Interviewer: Hpt domains are known for a histidine that relays phosphoryl groups, and such a histidine sits at the edge of this binding site. The target is an Hpt domain-containing protein from an unclassified Clostridium, possibly just one domain of it.

Its sequence is: MNENFKTALVEAGVDVEGSIRRFCGNEGLYEKFLMKFLADDNFDKMEPAFRDNDFDTALIAAHTLKGVSANLGINRVYEIASEIVNLIRNEKYEDAKGLYNNFENAYKEIYQIIEHEQR

The starting design, a 92-residue minibinder, is: SNAHLSIGAQRRLYGRQLKPLEKRLKKLPKTSEQFQFGAWALRHARNNLVNAKRKKAEGDLAAARELLAEAEGTVKVIDFAITTGRAIVRAQ

Folding the sequences together gives this model.
């Protein structure tokens, strides 16, 4: 991983060093999994699920993104996904729906950093 | 590193290693973050094995070996996630 890429991720709240440890020191593999996270279809399911008030689908997608982001160290996505999961489980559906824009912004920030590295 | 093995031998080795990892993952709570990540990563490792077979058949041996190196590393990452998930369960 180059230092500018690490710095950009750290500034976006990513626990890069902790995640590299969870990836057994394999920085290249960690980078590949960051790319797989951005290609993951669970994020693509969130907006339609909230638009259609399909909170069962939203819960499954958010819960998966919570677990994956926790292990990739993507703390901003993890924190919002965790709050969405808790709100849906407590039947606070409108509050969960209200977090979608924050969730999308956190996800797209990471997307843009990784997409810039790929160019 | 198992890079000394043939592409076919590496693919079979990692396929054999993923089966017991899947059984160990299923012992974690379905709600655990380690289960969700481990299951997600396991699907990617299996896709890598399928894709490595295809790249070998296409004659792209470098791409096949890269996919197998990724699968090898992913086996270790899944094992670490399972170990972490089990430690969290025991602490509860």
């Amino acid at each position: 991983m180059n230092e500018n890429f690490k710095t950009a991720l750290v500034e976006a709240g990513v626990d890069v060093e902790g995640s590299i440890r969870r990836f057994c020191g394999n920085e290249g593999l960690y980078e590949k999994f960051l790319m797989k996270f951005l290609a993951d279809d669970n994020f693509d399911k969130m907006e339609p699920a909230f638009r259609d008030n399909d909170f069962d689908t939203a819960l499954i997608a958010a819960h998966t993104l919570k677990g994956v982001s926790a292990n990739l160290g993507i703390n901003r996505v993890y924190e919002i996904a965790s709050e969405i999961v808790n709100l849906i489980r407590n039947e606070k559906y409108e509050d969960a729906k209200g977090l979608y824009n924050n969730f999308e912004n956190a996800y797209k920030e990471i997307y843009q950093i990784i997409e810039h590295e790929q160019r | 590193s198992n890079a000394h093995l043939s592409i076919g031998a590496q693919r079979r080795l990692y396929g054999r290693q993923l089966k017991p990892l899947e059984k160990r993952l299923k012992k974690l709570p379905k709600t655990s973050e380690q289960f969700q990540f481990g299951a997600w990563a396991l699907r990617h490792a299996r896709n890598n094995l399928v894709n490595a077979k295809r790249k070998k058949a296409e004659g792209d041996l470098a791409a096949a070996r890269e996919l197998l190196a990724e699968a090898e590393g992913t086996v270790k990452v899944i094992d670490f996630a399972i170990t972490t998930g089990r430690a969290i369960v025991r602490a509860q």

How do they meet?

Designer: Mainly through the binder's second and third helices, which lie against a largely helical surface of the target. Every structure and binding effect here is computed, so however plausible, none is a measurement. Each trial makes a mutation in the best design so far, the incumbent, and is compared with it.

Interviewer: What happens to binding if we go with K76R?

Designer: Predicted binding is roughly unchanged, so Lys76 stays. On the binder's third helix, lysine and arginine alike only graze the target's Cys24.

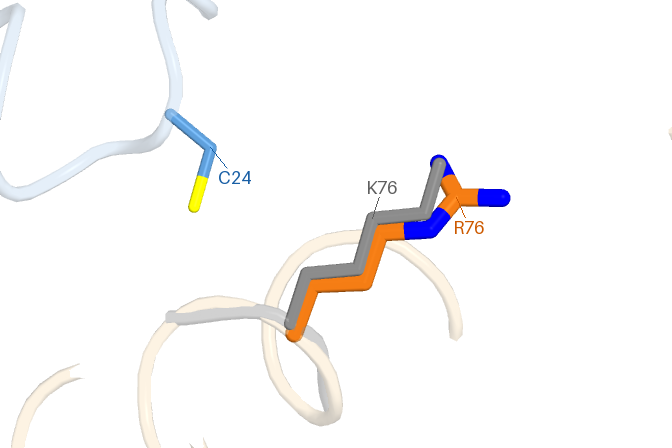
K76R near the target's Cys24, with the old side chain gray, the new one orange and target residues blue. These views use one predicted model apiece and draw its polar contacts as dashes; the description keeps to bonds found in a majority of the models.

Interviewer: Is the G73V version a better binder than the incumbent?

Designer: No, it is predicted to be far poorer. Gly73, on the third helix, just brushes the target's Leu29. Valine presses against Leu29 and Asn26, while the binder's Glu70 stops packing against the target's Lys32. The helix probably needs to lie close here, and a branched side chain gets in the way.

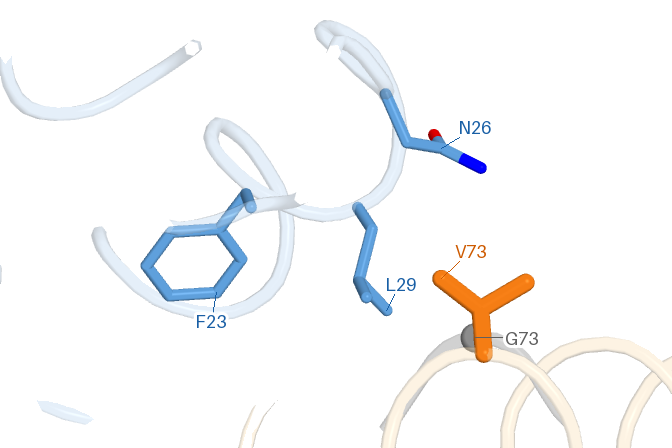
G73V with the target's Phe23, Asn26 and Leu29.

Interviewer: Estimate whether E33N improves, impairs or maintains binding.

Designer: It likely improves it, and this design becomes the incumbent. On the second helix, Glu33 lies against the target's Lys66, Gly67, Ala70 and Tyr78, hydrogen bonding to that tyrosine. Asparagine keeps Gly67 and Ala70 and makes a backbone hydrogen bond with the target's Asn71. A shorter, neutral side chain may sit more comfortably over those small residues.

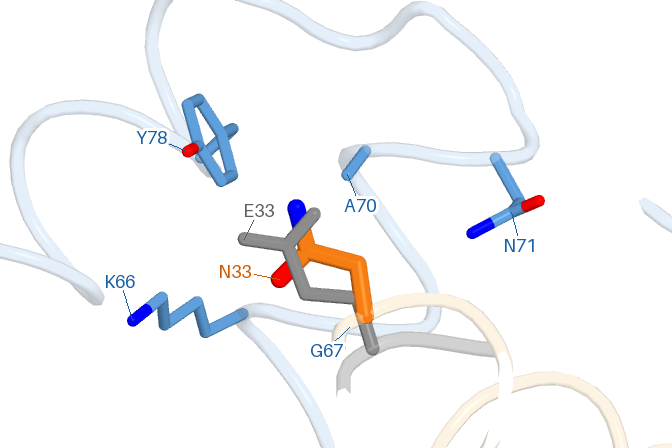
E33N with the target's Lys66, Gly67, Ala70, Asn71 and Tyr78.

Interviewer: Does K19R make the binder less effective?

Designer: No, it is modelled as about equally effective, and is not carried forward. Neither residue at this first-helix position makes lasting contact with the target. The binder's Thr31 settles against the target's His63, to no evident benefit.

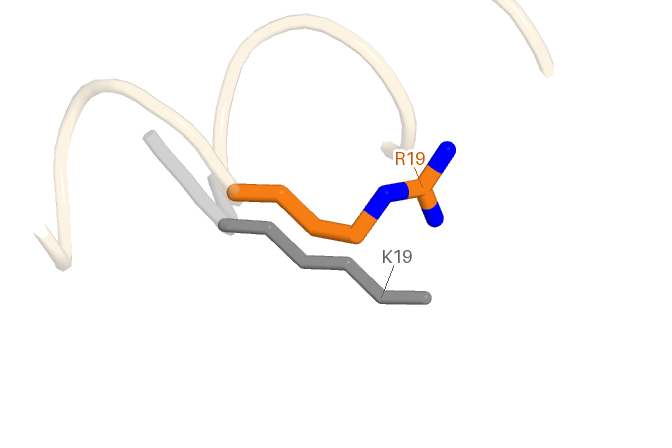
K19R, with no target residue close enough to draw.

Interviewer: E70K: keep or toss?

Designer: Toss; predicted binding is much worse. Glu70, on the third helix, forms salt bridges with the target's Lys32 and Lys36. With lysine there, no reliable bound arrangement emerges. Reversing the charge presumably turns attraction into repulsion.

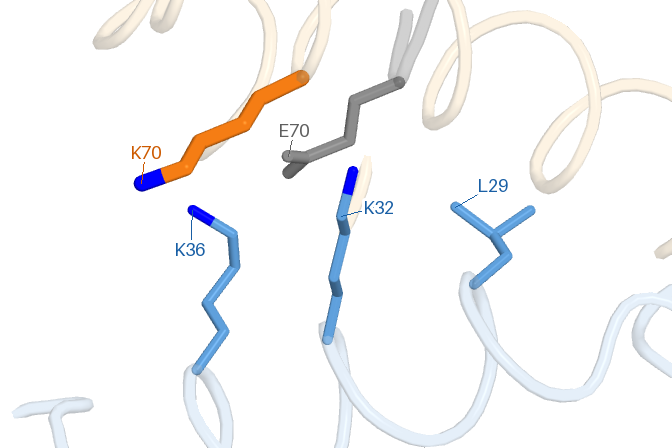
E70K with the target's Leu29, Lys32 and Lys36.

Interviewer: What does F37Q do to binding?

Designer: It weakens in the prediction, so Phe37 stays. This second-helix ring of the binder rests on the target's Phe23, Val68 and Asn71. Glutamine hardly reaches Asn71, and the binder docks differently. A polar amide seems a poor substitute on that mostly hydrophobic patch.

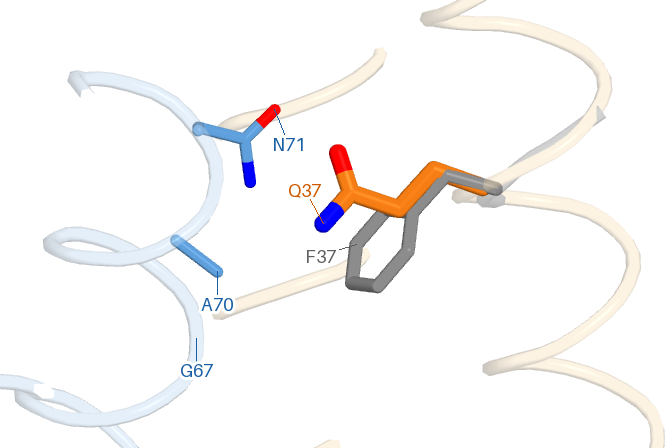
F37Q with the target's Gly67, Ala70 and Asn71, the old binder laid onto the new pose.

Interviewer: Does the Q36S version bind better than the incumbent?

Designer: No, they are predicted to be on par, and Gln36 remains. From the second helix, glutamine leans on the target's His63 and hydrogen bonds to Thr64. Serine bonds to His63 instead, and the binder's Lys30 adds a backbone hydrogen bond with that histidine. The new polar contacts may offset the old.

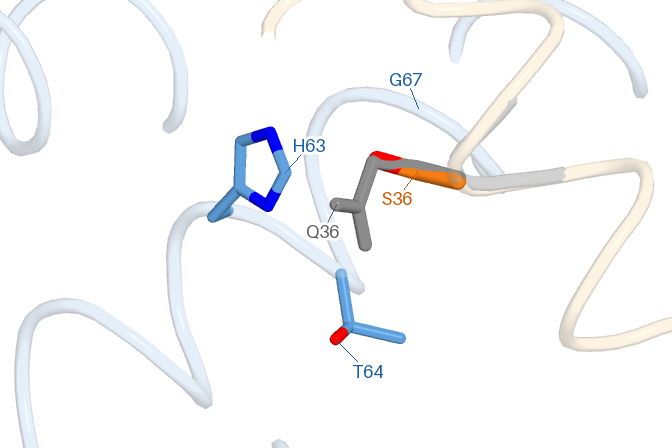
Q36S with the target's His63, Thr64 and Gly67.

Interviewer: Would you expect E70Y to improve, impair or maintain binding?

Designer: It likely impairs it severely, so it is dropped. Tyrosine packs against the target's Leu29 and Lys32 but cannot replace the glutamate's salt bridges, and the binder's Glu66 loses its own bridge to Lys32. Even without a positive charge, this position apparently suffers from losing the negative one.

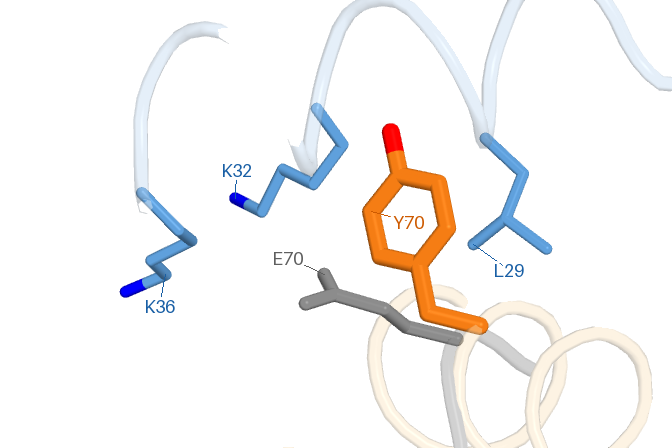
E70Y with the target's Leu29, Lys32 and Lys36.

Interviewer: Does W40E leave the binder less effective?

Designer: Yes, far less in the model, so Trp40 is retained. This second-helix tryptophan nestles among the target's Phe33, Lys36, Phe37 and Val68, and hydrogen bonds to Asp40. Glutamate holds no stable contact, and the binder shifts position. It lacks the broad hydrophobic face, and Asp40 may repel it where the indole NH offers a hydrogen bond.

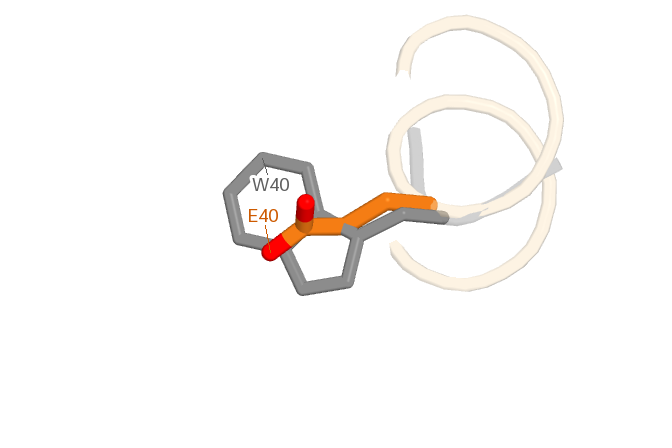
W40E, the old binder laid onto the new pose, with no target residue close enough to draw.

Interviewer: Keep or toss N33Q?

Designer: Toss; computed binding worsens. Glutamine still covers the target's Gly67 and Ala70, but the backbone hydrogen bond with Asn71 goes, and the binder's Phe37 slips off the target's Val68. The amide is the same, which suggests the extra length is the trouble.

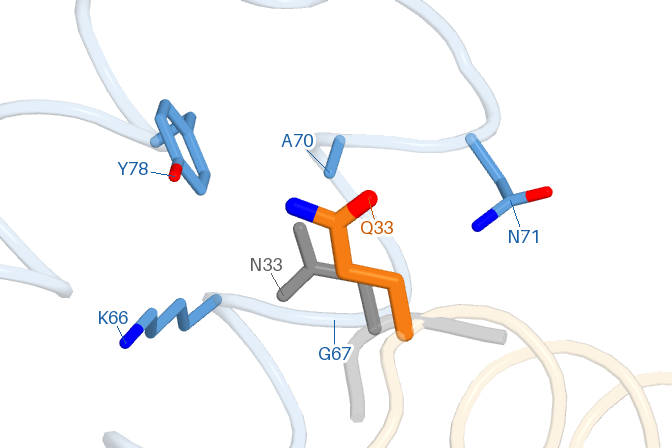
N33Q with the target's Lys66, Gly67, Ala70, Asn71 and Tyr78.

Interviewer: And what happens with N33W?

Designer: Predicted binding falls sharply, and Asn33 stays. Where asparagine fits against the target's Gly67 and Ala70, tryptophan yields no dependable placement of the binder. The indole is probably too bulky for so close an approach.

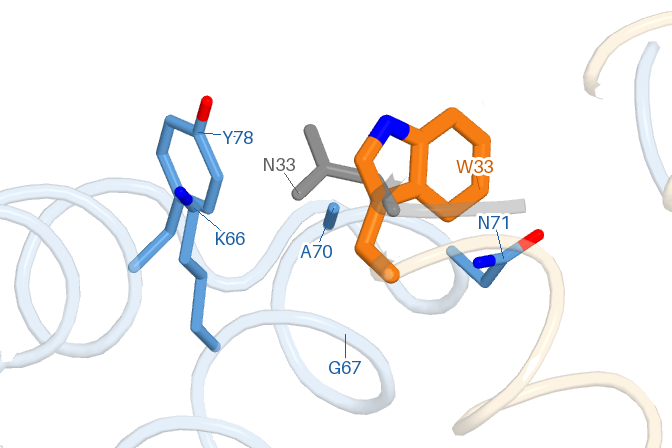
N33W with the target's Lys66, Gly67, Ala70, Asn71 and Tyr78.

Interviewer: Is the A41L version the better binder?

Designer: Yes, by prediction, and it becomes the incumbent, carrying E33N with it. Both residues at this second-helix position touch the target's Phe33, but leucine offers more hydrophobic surface, and the binder's His44 now packs on that ring too. Fuller cover of Phe33 plausibly outweighs the losses: the binder's Asn33 gives up its bond with the target's Asn71, and the binder's Phe37 leaves Val68.

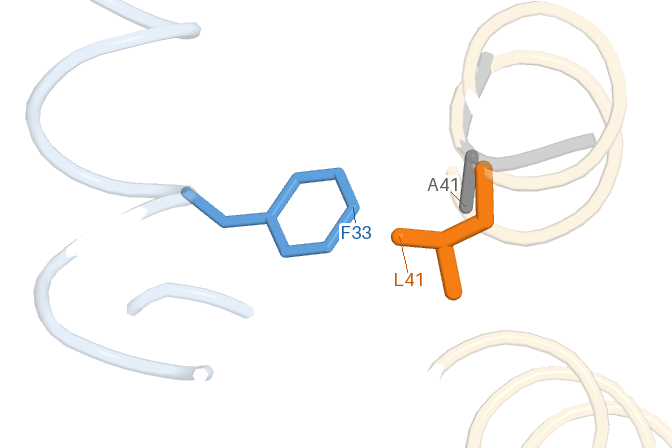
A41L with the target's Phe33.

Interviewer: What is your estimate for K30R?

Designer: It likely maintains binding, and the incumbent stands. The position is in the loop before the binder's second helix, where either basic side chain only skims the target's His63.

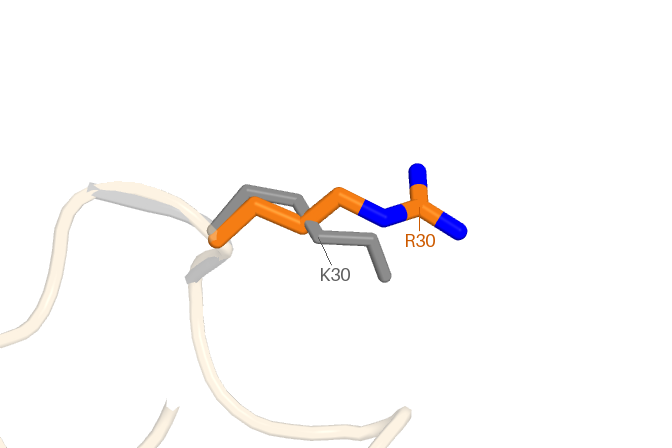
K30R, with no target residue close enough to draw.

Interviewer: Does T31Q reduce the binder's effectiveness?

Designer: No, it is expected to do about as well, so Thr31 remains. In that same loop, threonine lightly touches the target's His63, Lys66 and Arg89. Glutamine brings a backbone hydrogen bond with His63, and the binder's Asn33 regains its bond with Asn71. Neither appears to count for much here.

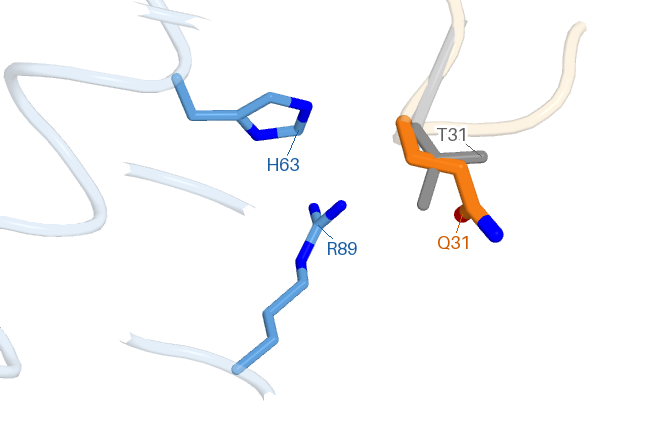
T31Q with the target's His63 and Arg89.

Interviewer: N33Q, now with Leu41 in place: keep or toss?

Designer: Toss; predicted binding is far worse. Glutamine keeps the packing on the target's Gly67 and Ala70 and even adds a hydrogen bond to Tyr78, so the contacts don't explain the drop. This incumbent has no Asn71 bond to lose, which leaves length as the likelier cause.

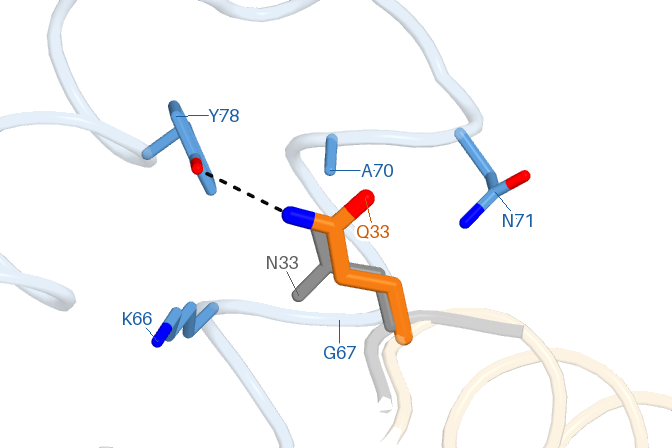
N33Q with the target's Lys66, Gly67, Ala70, Asn71 and Tyr78.

Interviewer: What happens to binding with F80N?

Designer: Very little in the prediction, and Phe80 is kept. On the third helix, it lies against the target's Arg22 and Cys24. Asparagine still touches Cys24 and hydrogen bonds to the backbone of Arg22, so a polar contact can apparently stand in for the ring.

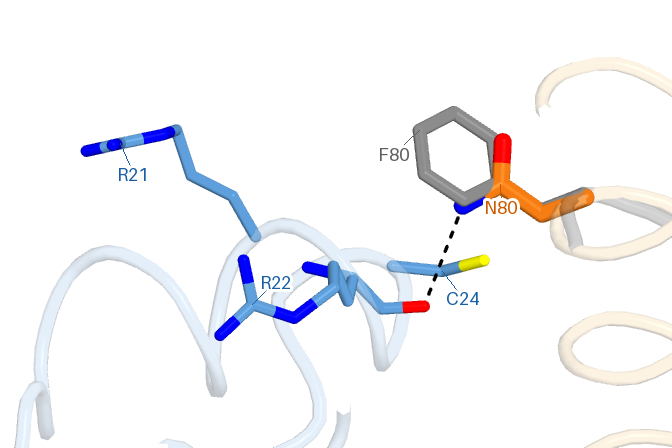
F80N with the target's Arg21, Arg22 and Cys24.

Interviewer: Does E70Y make a better binder of the present incumbent?

Designer: No, a poorer one in the model, so Glu70 stays. Again the salt bridges to the target's Lys32 and Lys36 give way to packing on Leu29 and Lys32. The penalty is smaller than before, but packing still seems unable to replace charge pairing.

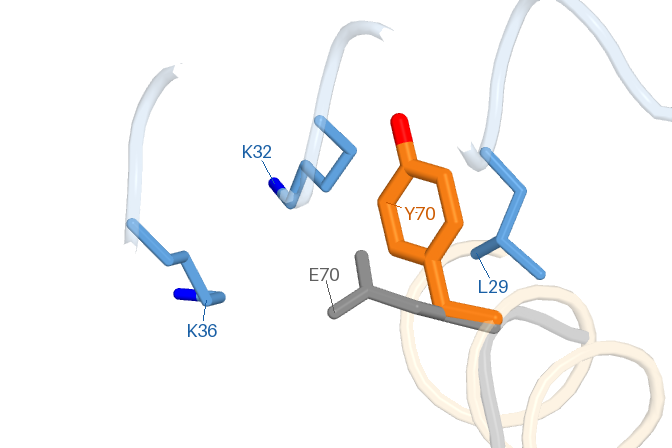
E70Y with the target's Leu29, Lys32 and Lys36.

Interviewer: Should F37I improve, impair or maintain binding?

Designer: It likely impairs it badly, and is discarded. The binder's Phe37 rests on the target's Phe23 and Asn71, whereas isoleucine gives no convincing complex. Taken with the glutamine result, this suggests the site wants a flat aromatic ring, and hydrophobicity alone is not enough.

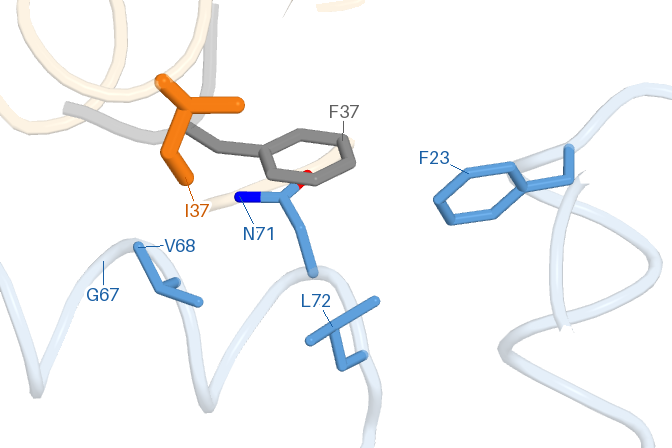
F37I with the target's Phe23, Gly67, Val68, Asn71 and Leu72.

Interviewer: Does N33E, restoring the original residue, make the binder less effective?

Designer: Yes, it is predicted to be less effective, so Asn33 stays. Glutamate adds packing and a hydrogen bond with the target's Tyr78, but the binder's Gln36 loses its hydrogen bond to His63. As with glutamine, the longer side chain may disturb how the helix sits.

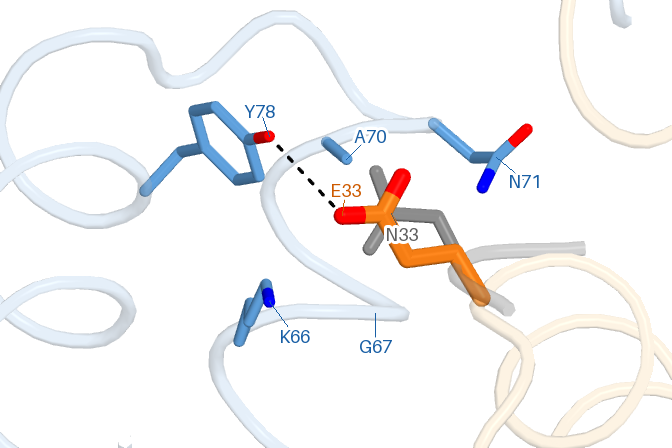
N33E with the target's Lys66, Gly67, Ala70, Asn71 and Tyr78.

Interviewer: Which design comes out best overall?

Designer: The one carrying E33N and A41L. It is predicted to bind far better than the starting design, and its interface is modelled with confidence.

Its sequence is: SNAHLSIGAQRRLYGRQLKPLEKRLKKLPKTSNQFQFGAWLLRHARNNLVNAKRKKAEGDLAAARELLAEAEGTVKVIDFAITTGRAIVRAQ

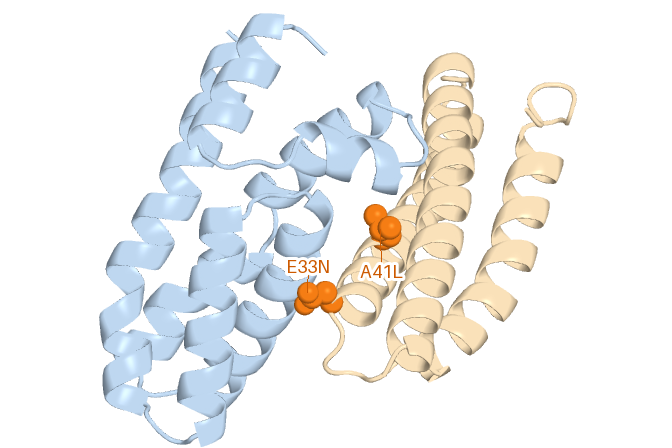
The final complex, with the target pale blue, the binder pale orange and the side chains that differ from the start as orange spheres.

Interviewer: So what does this target want from a binder?

Designer: The predictions favor a hydrophobic center on the binder's second helix. Trp40 fits among the target's Phe33, Lys36, Phe37, Val68 and Leu72 while hydrogen bonding to Asp40. The binder's Phe37 lays an aromatic ring on the target's Phe23, and Leu41 does better than alanine against the target's Phe33. The binder's His44, Thr74 and Val77 border this patch, though no trial varies them.

Around that center, they favor an acidic residue at binder position 70, facing the target's Lys32 and Lys36, with the binder's Glu66 also pairing with Lys32. They prefer compact residues where the helices approach closely: asparagine at binder position 33 and glycine at 73. Binder positions 19, 30, 31, 36, 76 and 80 tolerate the substitutions tried.

They disfavor longer or bulkier side chains at 33, valine at 73, losing the ring at 37 or 40, and giving up the negative charge at 70. An added hydrogen bond, such as the one to the target's Tyr78, is no guarantee of better predicted binding.